The target is a bacterial thioredoxin-dependent peroxiredoxin.

Target sequence: MDKVQPITCVATSDLTVNIPDTQGRNIVLYFYPKDATPGCTTEGQDFRDNHQAFVDANSVIYGVSKDDLAKHEKFKAKQEFPFELIADTEGELCEAFGVWQLKKFMGKEYMGIVRSTFVIDANGNVLKSWDKVKVKGHVDEVLAFVKTL

Starting minibinder sequence: ESKLDRRIARRLEKILEDAKNAKTEKEIEKVVNEAGEFFFKYEDDISDKILDKFFGLIGNEEDAKDFIDFAEDHMDFEAVKALRKLYRRWKRRQ

Predicted structure:
């Protein structure tokens, strides 16, 4: 996917999120499987701990999973995330970005969210993507990239 | 073999059978959540014999590692903490 069609999403803090951003910022859109799991918690904490650096690089961070808004609010509050979480309960955003993919569990195949990150400019261009993300070191890579913009 | 041990073993076997039969994302997530709660609840009560049965039914060490990696992204933090401890206990005996 090279360009994102405009979409409006429901997020934490009673906000509606526009992709691409209507204020001219770059969006760092990261997809994760499930709230309140160790991998997803660590990834969110890494983004949180670097949040000001992303702001300084004219970037806004949104996390995406299929968890509902109530669960997202708890996760955001407990971890003190300074960014919003998008509740993609019907999976439309996950499918649009191609992160709803075939995965394996105990030899059985199933569809699920593959940990991914996208950087999207204000015109909707996907400037960079990471597929099948391993959390360690990932946020530093994303930050390094957005600083080149 | 205590009544508690038999209850733990039976519940684990049911979870594994449900995982084998699960077909949809929602069914898989439900089984995963039940497994996580099981490991968290019974962490201190699960014997080495039961651990050998569980990880033996998963298959080889690679499949067991894949299960731990899956749990990292699909079980809550406390359940995964318990599971990691149980996995390390099992692995030391291999």
């Amino acid at each position: 996917m090279d360009k994102v069609q405009p979409i409006t999403c429901v997020a934490t803090s009673d906000l509606t999120v526009n992709i691409p951003d209507t204020q001219g910022r770059n969006i760092v859109l990261y997809f994760y499987p499930k709230d309140a799991t160790p991998g997803c918690t660590t990834e969110g904490q890494d983004f949180r701990d670097n949040h000001q650096a992303f702001v300084d690089a004219n970037s806004v961070i949104y996390g995406v999973s299929k968890d509902d808004l109530a669960k997202h609010e708890k996760f955001k509050a407990k971890q003190e995330f300074p960014f919003e979480l998008i509740a993609d309960t019907e999976g439309e955003l996950c499918e649009a970005f191609g992160v709803w993919q075939l995965k394996k569990f105990m030899g059985k195949e199933y569809m699920g969210i593959v940990r991914s990150t996208f950087v999207i400019d204000a015109n909707g261009n996907v400037l960079k993507s990471w597929d099948k993300v391993k959390v360690k070191g990932h946020v530093d890579e994303v930050l390094a990239f957005v600083k080149t913009l | 073999e205590s009544k508690l041990d038999r209850r733990i073993a039976r519940r684990l076997e049911k979870i594994l059978e449900d995982a084998k039969n699960a077909k949809t994302e929602k069914e898989i997530e439900k089984v995963v959540n039940e497994a996580g709660e099981f490991f968290f609840k019974y962490e201190d009560d699960i014997s080495d014999k039961i651990l050998d049965k569980f990880f033996g039914l998963i298959g080889n060490e690679e499949d067991a590692k894949d299960f731990i990696d899956f749990a990292e992204d699909h079980m809550d933090f406390e359940a995964v903490k318990a599971l990691r401890k149980l996995y390390r206990r099992w692995k030391r005996r291999q």

All structures and effects described here come from computational prediction, and none has been confirmed by experiment.

The first candidate carries F70I, in helix 4 of the binder, and is a poorer predicted binder than the starting design. F70 rests against the target's F105 and Y110, whereas the isoleucine variant cannot be placed on the target with confidence. A smaller, branched side chain is probably a poor substitute for a flat ring among these aromatic neighbours.

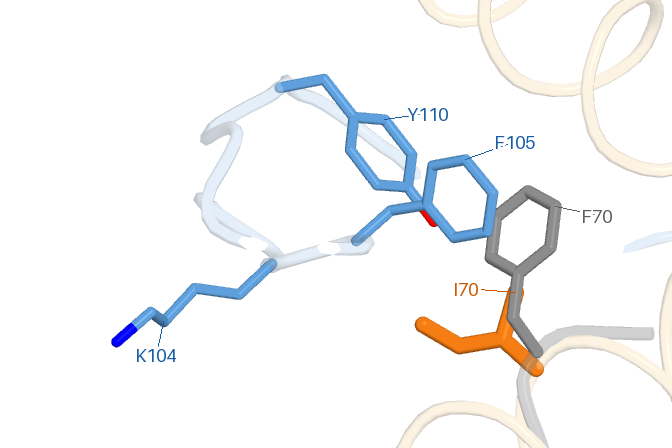
F70I beside target K104, F105 and Y110, with the old side chain in gray, the new one in orange and target residues in blue. Each close-up shows one of several predicted models, with close polar atoms joined by dashes; a bond that most other predictions lack is treated as absent in the text.

Combining K20E in helix 1 with V80I in helix 5 is predicted to weaken binding. In the starting design, the backbone of K20 hydrogen-bonds to target K108, and V80 lies against target P38. The variant has no reliable modelled arrangement, so the charge reversal, the added bulk or both could be responsible.

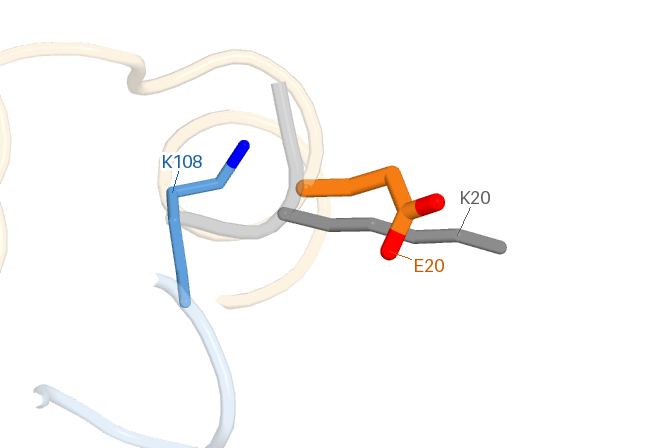
K20E near target K108, with the variant superimposed on the earlier design's pose.

E25R, in helix 2, is predicted to be damaging. The glutamate contacts target W100, while with arginine the binder's placement becomes uncertain. Target K66 is nearby, so a positive charge may be unwelcome here.

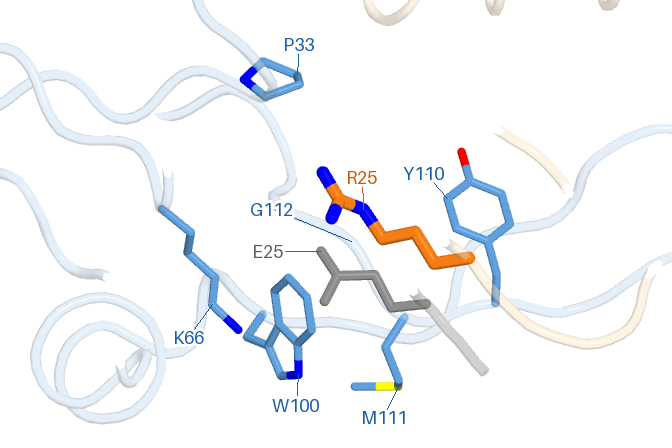
E25R with target P33, K66, W100 and Y110.

The helix 4 mutation D73W gives a far poorer predicted binder. D73 sits against target P33 and forms a salt bridge with target R115, and no dependable complex emerges with tryptophan. The likely explanation is that a bulky, neutral ring both removes the charge pair and crowds a site suited to a small acid.

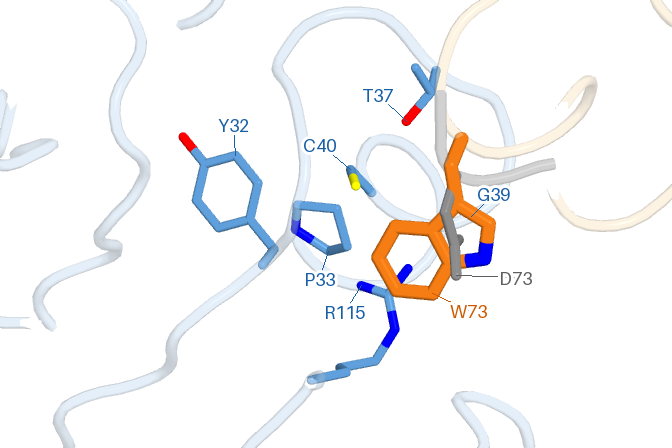
D73W, overlaid on the earlier design's pose, among target P33, T37, G39, C40 and R115.

Returning to binder position 70, F70N is predicted to weaken binding. Asparagine replaces the ring that meets target F105 and Y110 with a short polar amide, and the binding geometry is left unresolved. That both isoleucine and asparagine fall short suggests that the size or aromatic character of phenylalanine matters.

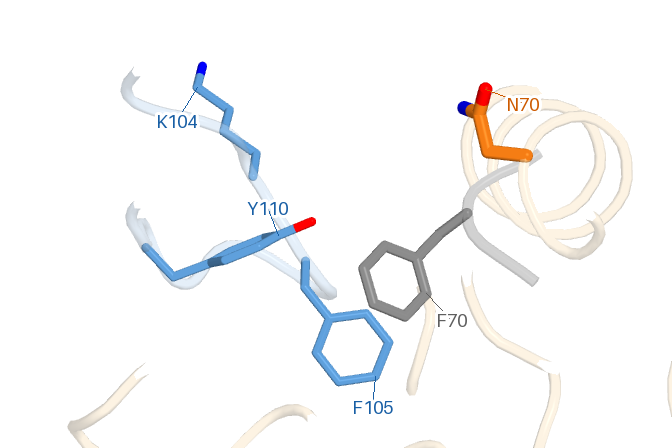
F70N, laid onto the earlier design's pose, beside target K104, F105 and Y110.

D73E, in helix 4, is predicted to be tolerated, with essentially no change in binding. Glutamate keeps the contact with target P33 and the salt bridge to R115, adding a salt bridge to target K103 and a backbone hydrogen bond to T37. Binder I58 also comes to rest on target M106. These additions bring no net advantage, but the contrast with tryptophan suggests that either acid supplies what the site needs. The starting design remains the best design so far.

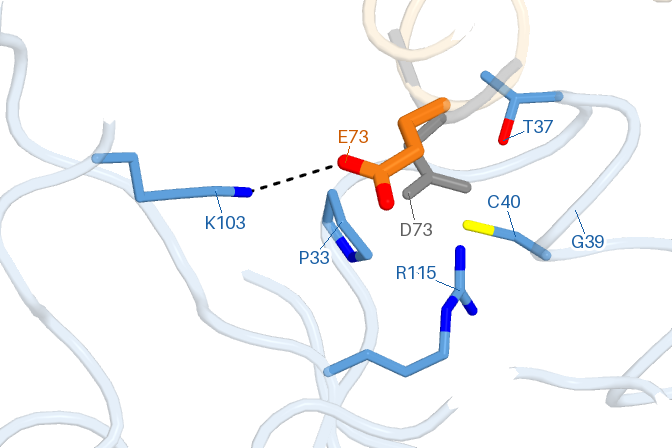
D73E with target P33, T37, K103 and R115.

At the adjacent binder position, H74A is predicted to be damaging. The histidine only grazes target P33, K34, T37, K103 and Y110, yet the alanine variant has no convincing placement. Such light contacts do not readily explain the result, although the ring may fill space or support the local fold.

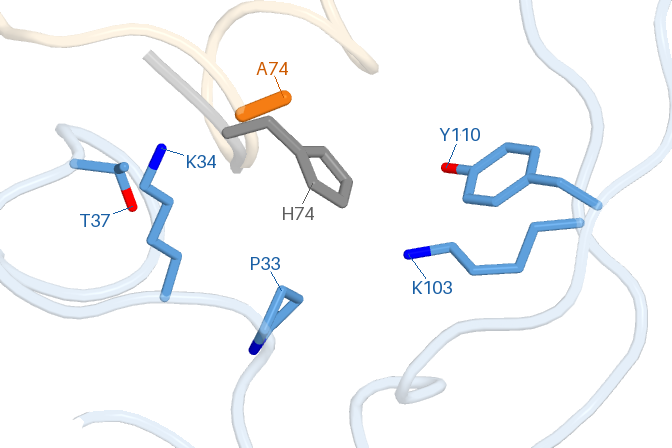
H74A among target P33, K34, T37, K103 and Y110.

Pairing L16V in helix 1 with E29D in helix 2 is predicted to strengthen binding greatly. Both side chains become shorter while keeping their roles: position 16 still brushes target M106, and position 29 still forms a salt bridge with target K34. The gains appear elsewhere, as binder I58 in helix 3 meets target M106 and binder H74 hydrogen-bonds to target K103. The binder may settle more closely, but neither mutation can be credited alone. Both are carried forward in what is now the best design so far.

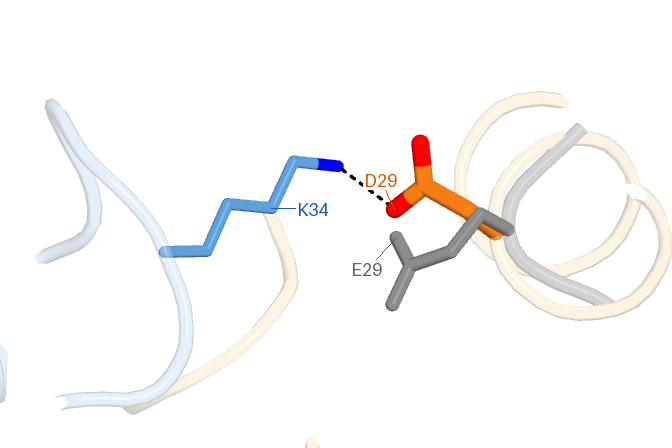
E29D beside target K34.

On this background, V32S in helix 2 yields a poorer predicted binder. Valine presses against target F105, which serine scarcely reaches, and the binder's I58 and H74 lose their respective contacts with target M106 and K103. A small hydroxyl side chain presumably offers the phenyl ring too little nonpolar surface.

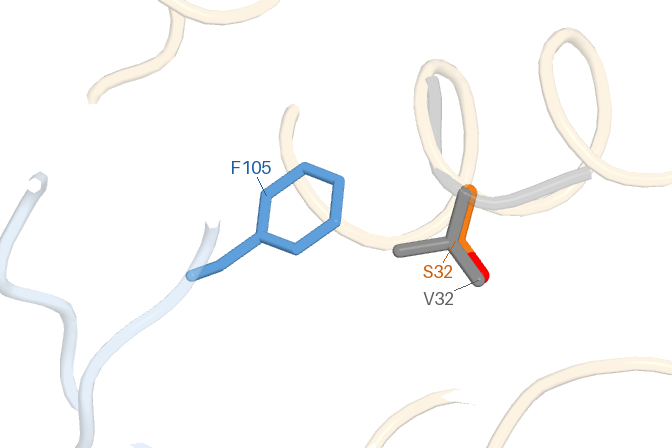
V32S beside target F105.

F67W, in helix 4, is predicted to be severely damaging. In the best design so far, F67 lies against target F105, and tryptophan reaches both F105 and M106. However, binder I58 parts from target M106, binder E25 leaves target W100, and binder N33 loses a hydrogen bond to target K34. The larger ring seems to gain its local contact at the expense of the wider fit.

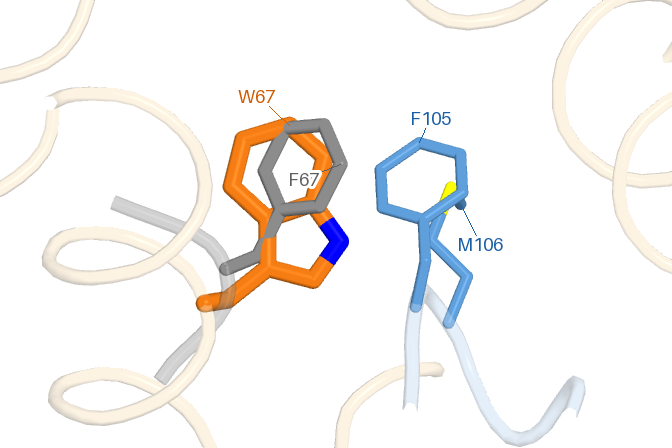
F67W with target F105 and M106.

Another mutation at the same position, F67H, is predicted to weaken binding. Histidine keeps the contact with target F105, extends to M106 and hydrogen-bonds to that residue's backbone. Binder D69 gains a salt bridge to target K134, and binder M75 meets F105. In exchange, the binder gives up the K20 backbone bond to target K108, the D29 salt bridge to target K34 and the V31 contact with F105. Both replacements of F67 thus appear to shift the interface away from an arrangement that phenylalanine supports.

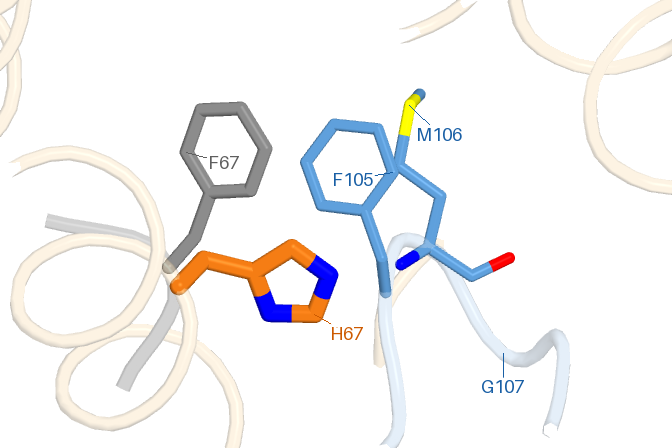
F67H with target F105, M106 and G107.

The candidate with A19L in helix 1 and R84K in helix 5 is a much poorer predicted binder. Leucine retains alanine's contact with target M106 and adds a backbone hydrogen bond to target K108, while lysine loses arginine's marginal contact with target P38. Also lost are the binder's A22 backbone bond to K108, its E25 salt bridge to target K66 and its V31 contact with target F105. Leucine's bulk could displace this part of the binder, but its effect cannot be separated from that of R84K.

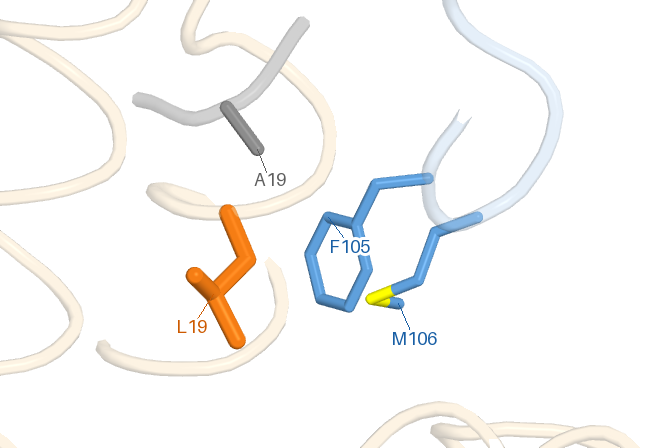
A19L near target F105 and M106.

Introducing I28R in helix 2 together with F67W is predicted to weaken binding sharply. I28 ordinarily lies against target K108 and Y110, and F67 against target F105, but the variant gives no trustworthy complex. Arginine beside a target lysine is plausibly unfavorable. Because F67W alone already carries a large predicted cost, however, the contribution of I28R remains uncertain.

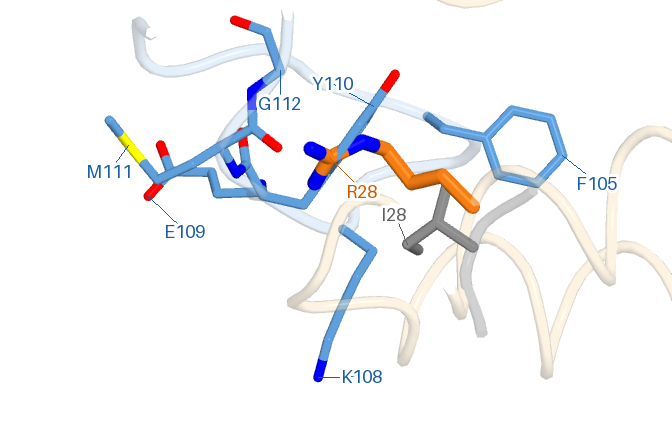
I28R, superimposed on the earlier design's pose, near target F105, K108 and Y110.

A22E, in the loop between the binder's first two helices, is predicted to be highly damaging. The alanine backbone hydrogen-bonds to target K108, whereas glutamate makes no persistent target contact despite its complementary charge. Binder K20 gains contact with target M106, binder E25 moves from target K66 and W100 to Y110, and binder V31 leaves target F105. The loop's conformation may therefore matter more than the chance of a new charge pair.

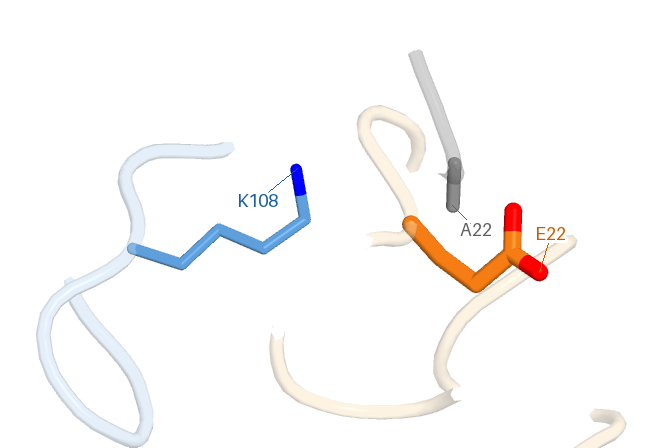
A22E beside target K108.

Together, F70V in helix 4 and F77N in helix 5 produce a far poorer predicted binder. Valine still touches target F105 but no longer Y110. Where F77 covers target T37, P38 and T41, asparagine reaches only P38. New contacts of binder A19, K20 and E25 with target F105, M106 and Y110, respectively, accompany the loss of those from binder E25, V31 and N33 to target K66, F105 and K34. Reduced aromatic coverage is a likely cause, consistent with the earlier mutations of F70, though the share due to F77N is unknown.

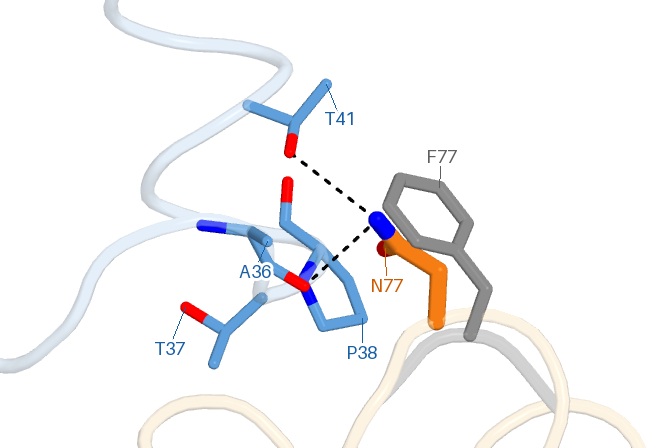
F77N with target A36, T37, P38 and T41.

E72M, in helix 4, is predicted to be advantageous. The main-chain hydrogen bond between this position and target G39 persists, and methionine adds packing against target P38. Its flexible, nonpolar side chain probably suits the proline ring better than a carboxylate does. The mutation is retained.

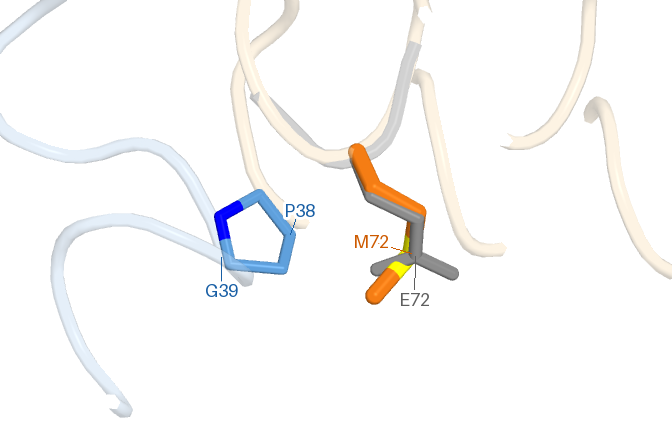
E72M beside target P38 and G39.

The best design overall therefore carries L16V, E29D and E72M. It is a far better predicted binder than the starting design, and its interface is modelled with confidence.

Final sequence: ESKLDRRIARRLEKIVEDAKNAKTEKEIDKVVNEAGEFFFKYEDDISDKILDKFFGLIGNEEDAKDFIDFAMDHMDFEAVKALRKLYRRWKRRQ

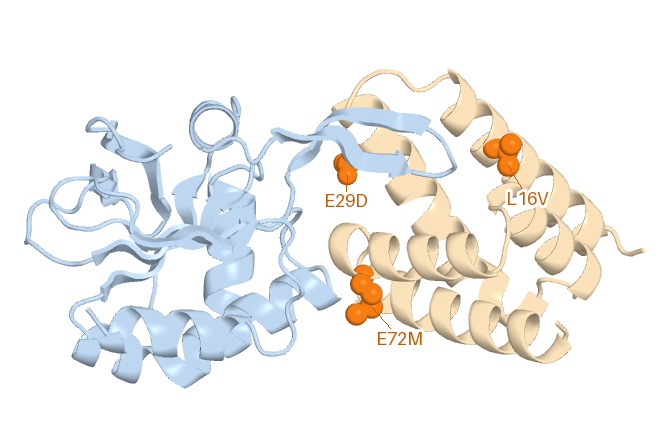
The whole final complex, with the target in pale blue, the binder in pale orange and the side chains changed by L16V, E29D and E72M as orange spheres.

The predictions favor a binder that covers two largely nonpolar regions of this target. Around target F105, M106 and Y110, they prefer phenylalanine at binder positions 67 and 70 and valine over serine at 32, with binder A19, I28, V31 and I58 completing the packing. Around target P38, they favor methionine over glutamate at binder position 72, alongside F77 and V80, whose individual contributions are not isolated.

The favored polar contacts place binder acids opposite the target's basic residues: E25 against K66, D29 against K34, and aspartate or glutamate at 73 against R115. The preference for D29 is seen only in combination with V16. Binder H74 and N33 add hydrogen bonds to target K103 and K34, while the backbone at binder K20 and A22 engages target K108. The predictions argue against shrinking F70 or H74, putting tryptophan at 67 or 73, reversing the charge at 25, or placing glutamate at loop position 22. They also disfavor mutations such as F67H, which gain new contacts while giving up established ones elsewhere in the interface.